# Side-chain swaps in a nanobody against a DUF1722 protein

The target was a bacterial DUF1722 domain-containing protein.

Target sequence: MSGARSSGVFIKFHAEHKLLLMSHSEKHCRQMGILLAQAPGRSSLNELSKKYEVLLLDGLKCMATVKKHVNVLQHMLGYFRELITADEKKEMLDIISQYAKSDLPLIVPLTLFRHYVRKYGVKYLADQYYLNPHPAELILKNHA

Starting nanobody, numbered sequentially along the chain: EVQLVESGGGLVQAGGSLRLSCVASGINIRISVIAWYRQPPGNERDWVATIDGGYRAYADSVKGRFTVSRDNAKNTLYLQMNSLEPEDTATYYCWDLDNDIWGQGTLVTVSS

Here is the predicted structure of the unmutated complex.
């Protein structure tokens, strides 16, 4: 495995953790993306790795709040707008709203989104750790 | 299916301007990290500019001359290229980091 593998490793990590990182800090997640977009073919592995890790640690220090999870759920909805029916869109929006009001725990909208990802075959979302971690892991993160 | 299609390339005289488009399909450009790269004839692909949400970055060689933007309604990104120089001659590609997909490219030729 080569230096190209190293930048590719960060790119793959970022892509798979995008929504999870956004649930902690959209600002840091976006800054990490800007950094990695320069990586193909040119970046020093040591400098890129160090900068990325600093941004990652700083982002993870931010608490994943209800408002941040709502933001992530709204972004996920965008992947479905050309795929879902009006009734399905209303259902997803209603569930997000109920979660935002603290009427439902996070697992409810996540389970609904997992269903629609499977139904419509949305590959990018299927690969997200945000949707795929074991429920116990998700609960532990929310309590931290 | 996830796809990126560039357009707007062509022949332009030095000092001129050109606007490139990158139309995305199956991608939510509001969330994706999308970059412009260029490949000069006989050379490697070079990073030009990136947009991620409200954040933008530019290579030193194009700062002040190139501007990246997006139109969420058209699911399209743009590269506005001003004050073009012969050294800007290249095939320009857009790249979606999150899906690791490249467009087919659009050729820009800047004549003296």
């Amino acid at each position: 495995m080569s230096g190209a593998r190293s930048s590719g490793v960060f790119i793959k990590f970022h892509a798979e953790h995008k929504l999870l990182l956004m649930s902690h800090s959209e600002k840091h997640c976006r800054q990490m993306g800007i950094l990695l977009a320069q990586a193909p073919g040119r970046s020093s592995l040591n400098e890129l790795s160090k900068k990325y890790e600093v941004l990652l640690l700083d982002g993870l220090k931010c608490m994943a709040t209800v408002k941040k999870h709502v933001n992530v759920l709204q972004h996920m909805l965008g992947y479905f707008r050309e795929l879902i029916t009006a009734d399905e869109k209303k259902e997803m929006l209603d569930i997000i709203s109920q979660y935002a009001k603290s009427d439902l725990p996070l697992i409810v909208p996540l389970t609904l989104f997992r269903h629609y990802v499977r139904k419509y075959g949305v590959k990018y979302l299927a690969d997200q750790y945000y949707l795929n971690p074991h429920p116990a892991e998700l609960i532990l993160k929310n309590h931290a | 299916e996830v796809q990126l299609v560039e357009s707007g390339g062509g022949l332009v005289q030095a000092g001129g301007s050109l606007r490139l488009s990158c139309v995305a399909s199956g991608i939510n450009i509001r969330i994706s990290v999308i970059a412009w790269y260029r490949q000069p004839p006989g050379n490697e692909r070079d990073w030009v500019a990136t947009i991620d949400g409200g954040y933008r970055a530019y290579a030193d060689s194009v700062k002040g001359r190139f501007t990246v933007s997006r139109d969420n309604a058209k699911n399209t990104l743009y590269l506005q290229m001003n004050s073009l120089e012969p050294e800007d001659t290249a095939t320009y590609y857009c790249w979606d980091l999150d899906n690791d997909i490249w467009g087919q490219g659009t050729l820009v030729t800047v004549s003296s």

All structures and binding effects described here were computed, and none was tested by experiment.

Round 1. The swap D52T, in the nanobody's CDR2, was predicted to strengthen binding. D52 had formed a salt bridge with target R30 and rested against that residue and target I34. Threonine kept both neighbors and replaced the salt bridge with a hydrogen bond, while nanobody A57 also reached I34. A hydroxyl paired with a methyl group may have suited this partly polar, partly greasy spot better than a carboxylate. This design became the parent for the next round.

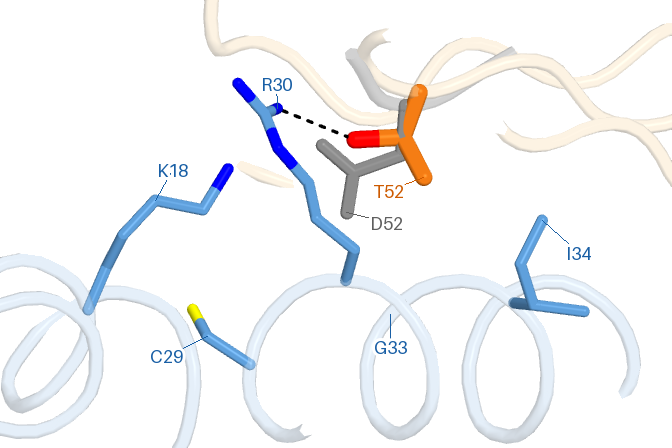
D52T near target R30, G33 and I34, with the old side chain in gray, the new one in orange and target residues in blue. The close-ups each come from a single predicted structure, whose polar contacts are dashed; some don't hold up in repeat predictions, and the text doesn't count them.

Round 2. G53S, also in CDR2, underperformed the parent badly in silico and was dropped. Glycine had only grazed target R30, and serine merely brushed R30 and E26. In CDR1, however, nanobody R30 and I31 lost their backbone hydrogen bonds to target R30. Even a small side chain may have disturbed how the loops sat.

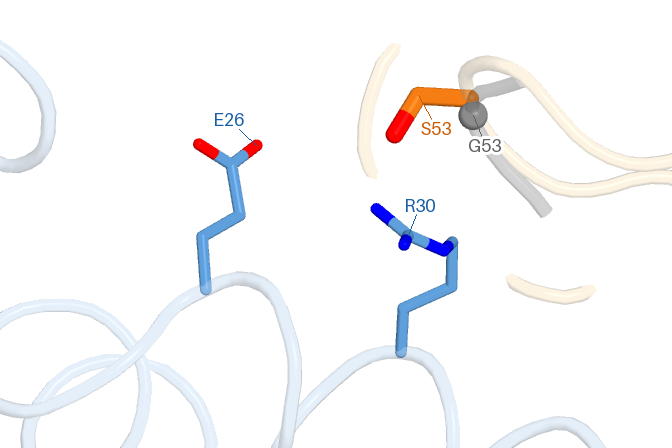
G53S with target E26 and R30.

Round 3. G53E was far inferior by the score, so glycine stayed. Glutamate put a negative charge close to target E26, and the same two CDR1 hydrogen bonds disappeared. Repulsion could have contributed, but neutral serine had also failed, which pointed to the loss of glycine as the shared problem.

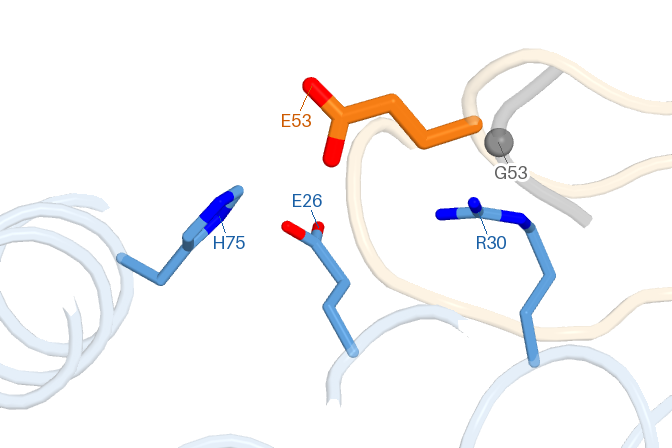
G53E with target E26, R30 and H75.

Round 4. Swapping I31N in CDR1 was predicted to weaken binding greatly, and the parent was kept. Isoleucine had lain against target H75 and Y79, with its backbone hydrogen-bonded to target K18 and R30. The variant could not be placed reliably on the target, so no new contacts could be read. A polar amide was probably a poor substitute for a hydrocarbon beside these rings.

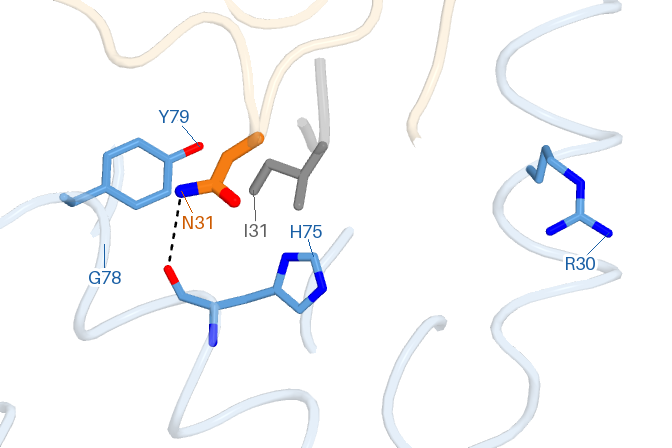
I31N with target R30, H75, G78 and Y79.

Round 5. S32N, in CDR1, scored about level with the parent and was not adopted. Serine had made only glancing contact with target K18 and R30. Asparagine hydrogen-bonded to target Y79, and nanobody R30 no longer lay near the like charge of target R81. Both changes looked helpful, yet brought no net gain.

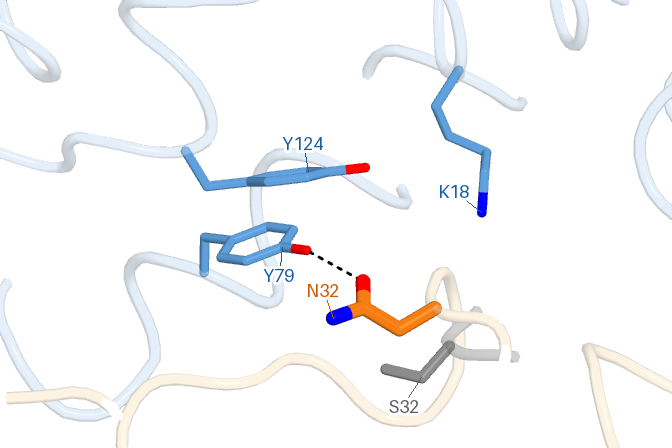
S32N with target K18, Y79 and Y124.

Round 6. Together, the CDR3 swaps N99H and D100N outperformed the parent in silico, and both were carried forward. Neither old residue had held a steady contact. H99 now lay against target Y79 and Y124, while N100 still had no regular partner. Nanobody I31 picked up target M22, and nanobody R30 was no longer close to target R81. Histidine's ring plausibly suited the two tyrosines, but the benefit could not be divided between this and the removal of a negative charge.

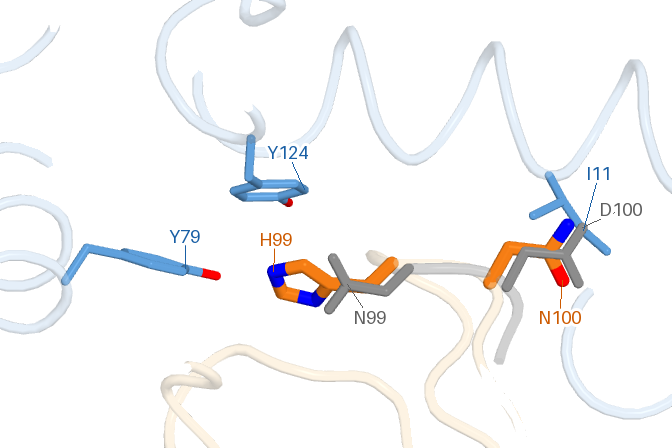
N99H and D100N with target I11, Y79 and Y124.

Round 7. S32N, made again on the new parent, was far inferior by the score and was discarded. Serine had lightly touched target K18, R30 and Y79, whereas asparagine found no lasting contact. Nanobody N28 lost its hydrogen bond to the backbone of target H75 and its contact with Y79, and nanobody R30 lost its backbone bond to target R30. With H99 now beside Y79, there may have been less room for asparagine. A swap that was neutral in one background proved costly in another.

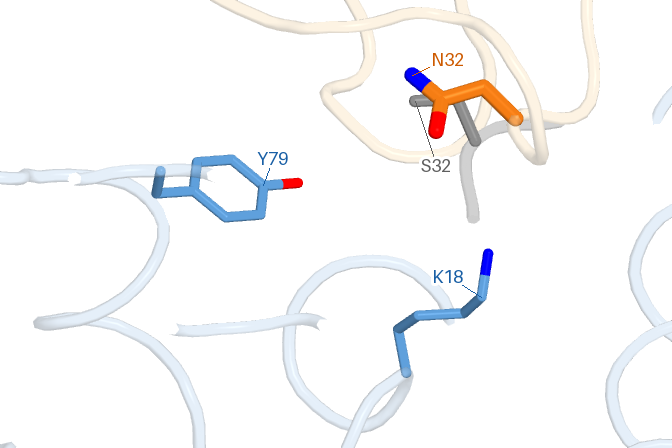
S32N with target K18 and Y79.

Round 8. Y55D, in CDR2, was predicted to strengthen binding and gave the next parent. Tyrosine had leaned on target K27, R30 and I34. Aspartate gave up K27, kept the other two and formed a salt bridge with R30. The charge pair apparently outweighed the loss of three hydrogen bonds to that arginine, from nanobody T52 and the backbones of nanobody R30 and I31. Those bonds were therefore not indispensable, and their loss alone was unlikely to explain the earlier setbacks.

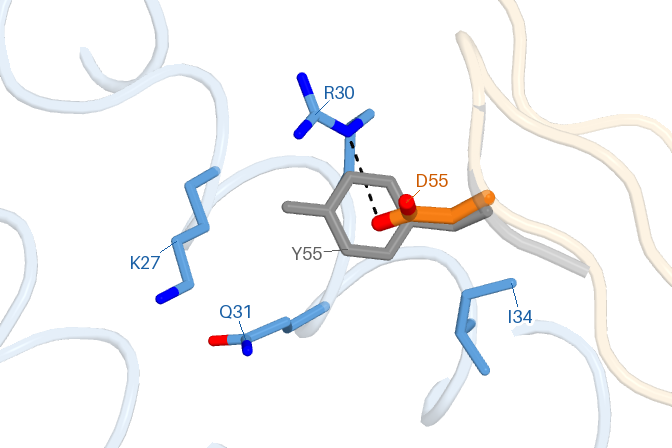
Y55D with target K27, R30, Q31 and I34.

Round 9. With D98L in CDR3, the design underperformed in silico and was set aside. Aspartate had made a salt bridge with target K18 and touched target Y124. Leucine fitted against target A15, K18 and Y124, but could not pair with the lysine's charge. The added nonpolar contact seemingly did not repay that loss.

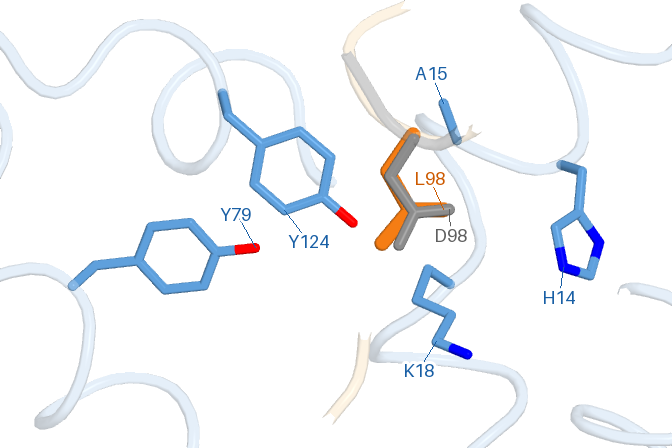
D98L with target A15, K18 and Y124.

Round 10. The pair I31M and G53P was predicted to weaken binding sharply, and neither swap was kept. Methionine preserved the backbone bond to target K18 and the contacts with M22 and H75, but traded Y79 for E26. Proline pressed on target R30, which glycine had only skimmed. Nanobody D55 lay less closely against that arginine, and nanobody A57 left target I34. Either the altered shape at 31 or the stiffer backbone at 53 could have been responsible.

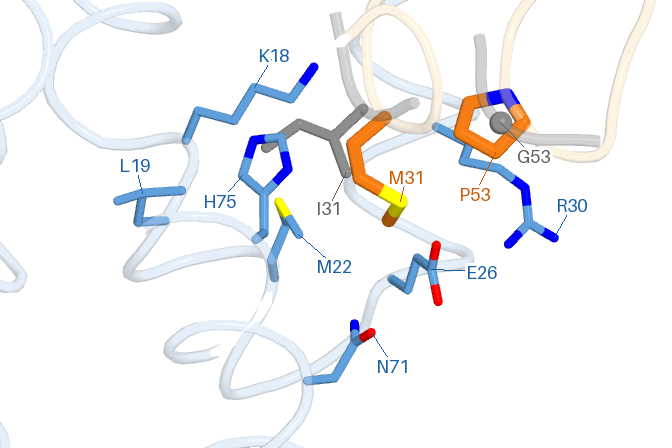
I31M and G53P with target K18, M22, E26, R30 and H75.

Round 11. T52N with G54D, both in CDR2, was inferior by the score, leaving the parent in place. Asparagine kept threonine's contacts with target R30 and I34 and added a hydrogen bond to the R30 backbone. Aspartate, like glycine before it, scarcely met R30 and formed no salt bridge. Nanobody A57 lost target I34. The cost may have come from giving up threonine's branched shape or glycine's flexibility.

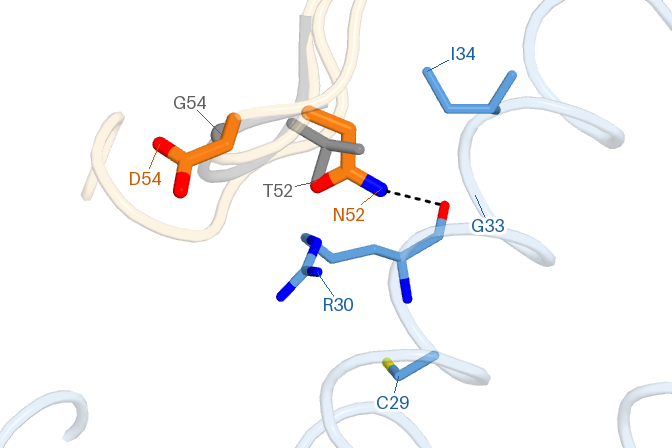
T52N and G54D with target C29, R30, G33 and I34.

Round 12. V33G, in CDR1, was predicted to weaken binding and was rejected. Valine had covered target G33, whereas the new glycine only brushed target K18. Nanobody L97 gained contact with target G33 at the expense of target A37. A glycine in a target helix leaves a shallow hollow, and valine had probably helped fill it.

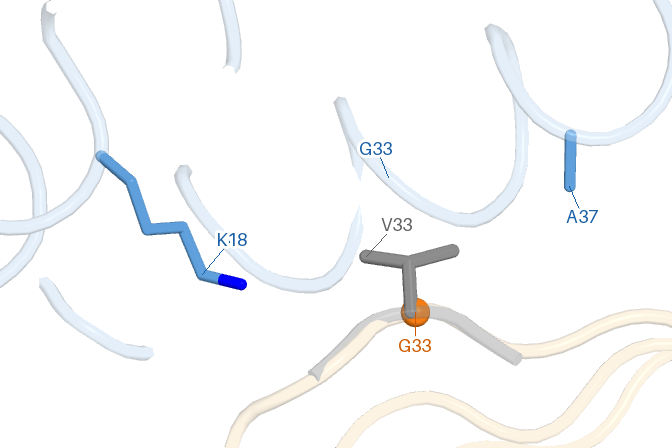
V33G with target K18, G33 and A37.

Round 13. D98H underperformed by a wide margin in silico, so aspartate remained. Histidine touched target K18 and Y124 and hydrogen-bonded to the tyrosine, but the salt bridge was gone. Although nanobody W102 reached target P40, the nanobody lost N28's bond to target H75, I31's contact with M22 and A57's with I34. Taken with leucine, this suggested that position 98 needed its negative charge.

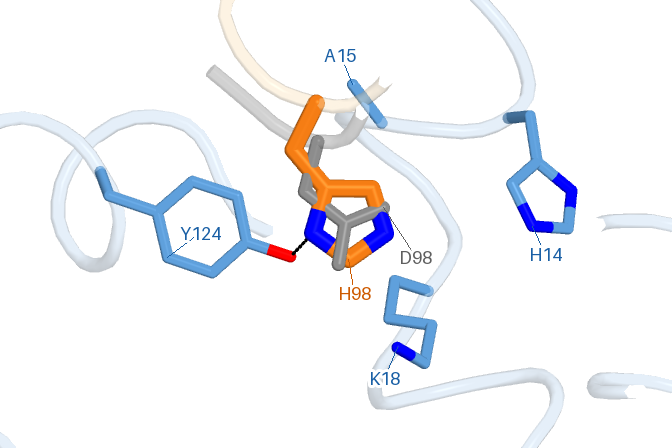
D98H with target H14, A15, K18 and Y124.

Round 14. Combining I31F and V33T in CDR1 gave a design that was inferior by the score and went no further. Phenylalanine retained the backbone bond to target K18 and contact with H75, but lost M22 and Y79. Threonine covered target G33 as valine had. Nanobody N28 came away from target H75 and Y79, and nanobody A57 from target I34. The bulky ring may have fitted poorly, though threonine's added polarity could not be excluded as a cause.

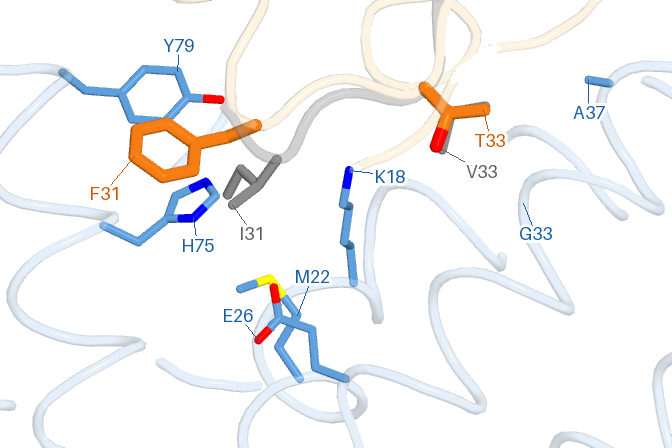
I31F and V33T with target K18, M22, G33, H75 and Y79.

Round 15. G53Q was predicted to weaken binding and was not retained. Glutamine reached beyond glycine's faint contact with target R30 to hydrogen-bond with target E26. However, nanobody T52 and D55 no longer nestled against R30, and nanobody L97 shifted from target A37 to G33. The new bond seemed to come at the price of the surrounding fit.

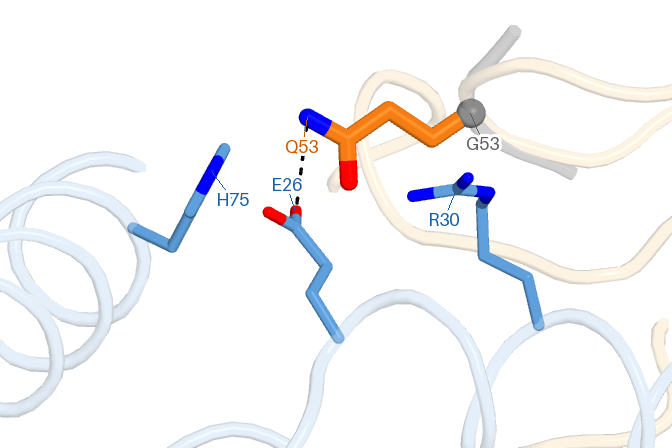
G53Q with target E26, R30 and H75.

Round 16. G53F also underperformed in silico, and the parent stood. Where glycine had touched almost nothing, phenylalanine met target K18, M22, E26, C29 and R30. Nanobody L97 again exchanged target A37 for G33, as it had with glutamine. The many new contacts did not account for the result. Since small, charged, polar and aromatic replacements had all done worse, the loop probably depended on a backbone shape that glycine adopts most easily.

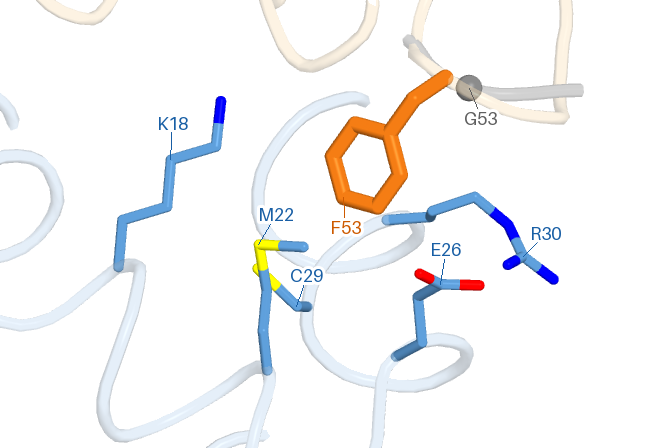
G53F with target K18, M22, E26, C29 and R30.

Round 17. For S32Y, the prediction was much weaker binding, and serine was kept. Serine had just grazed target K18 and Y79, while tyrosine lay against both, reached Y124 and hydrogen-bonded to Y79. As in round 7, nanobody N28 lost its hold on target H75 and Y79, and nanobody D55 also loosened against target R30. Once H99 was present, a larger residue at 32 appeared to displace more useful contacts than it supplied.

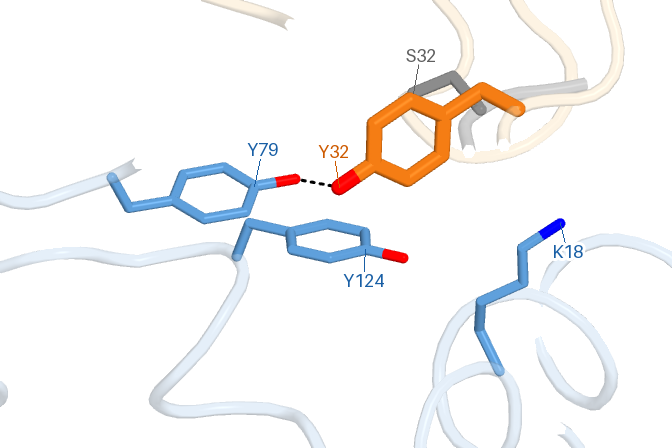
S32Y with target K18, Y79 and Y124.

Round 18. The CDR2 swaps T50M and D55Q were far inferior by the score and were dropped. Methionine touched target I34 and A37, just as threonine had. Glutamine lost aspartate's salt bridge and made only slight contact with target R30 and I34. Nanobody A57 lost target I34, and nanobody L97 lost target A37. The missing charge pair was a likely contributor, but methionine's extra length might also have crowded the helix.

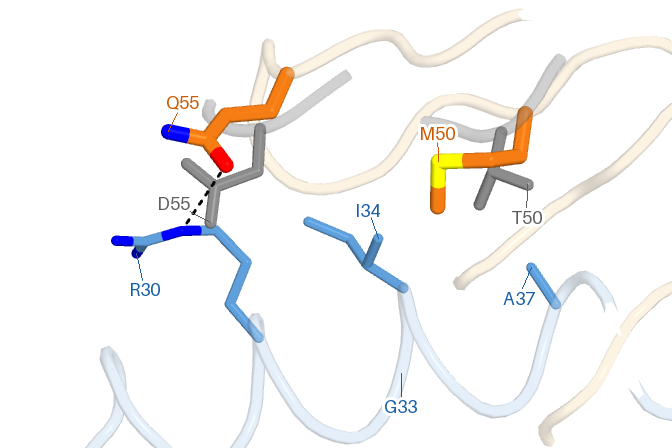
T50M and D55Q with target R30, G33, I34 and A37.

The best design overall was the parent from round 8, carrying D52T, Y55D, N99H and D100N. It far outperformed the starting nanobody in silico, and its interface was modeled with confidence.

Final nanobody: EVQLVESGGGLVQAGGSLRLSCVASGINIRISVIAWYRQPPGNERDWVATITGGDRAYADSVKGRFTVSRDNAKNTLYLQMNSLEPEDTATYYCWDLDHNIWGQGTLVTVSS

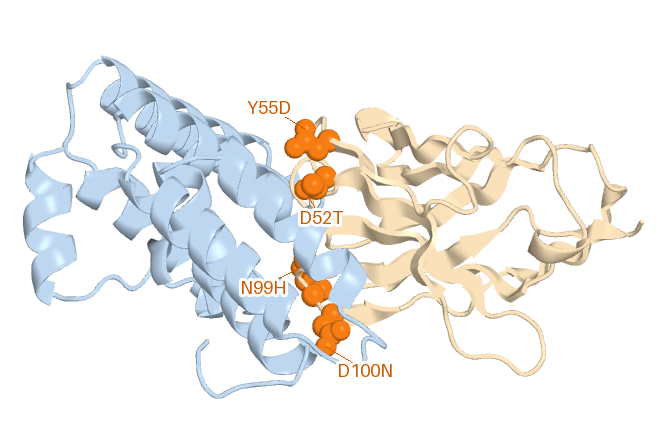
The whole final complex, with the target in pale blue, the nanobody in pale orange and the side chains that differ from the start as orange spheres.

Against this largely helical surface, the predictions favored two well-placed acidic residues on the nanobody: D55 facing target R30, and D98 facing target K18. Placement seemed to matter, since threonine was preferred to aspartate at 52, beside target R30 and I34. The predictions also favored compact hydrocarbon side chains in CDR1, with I31 against target M22, H75 and Y79, and V33 over target G33. In CDR3, H99 and N100 were preferred as a pair, and in the final model they touched target Y124 and I11, respectively.

Other nanobody residues carried the interface without ever being varied. N28 held target H75 and Y79, W95 and L97 covered the nonpolar patch around target I11 and A37, and framework Y37 and W47 met the target from A37 to P40. The predictions argued against replacing G53, enlarging S32 alongside H99, making position 31 polar or removing either salt bridge. New contacts were seldom favored when they came at the cost of the fit around them.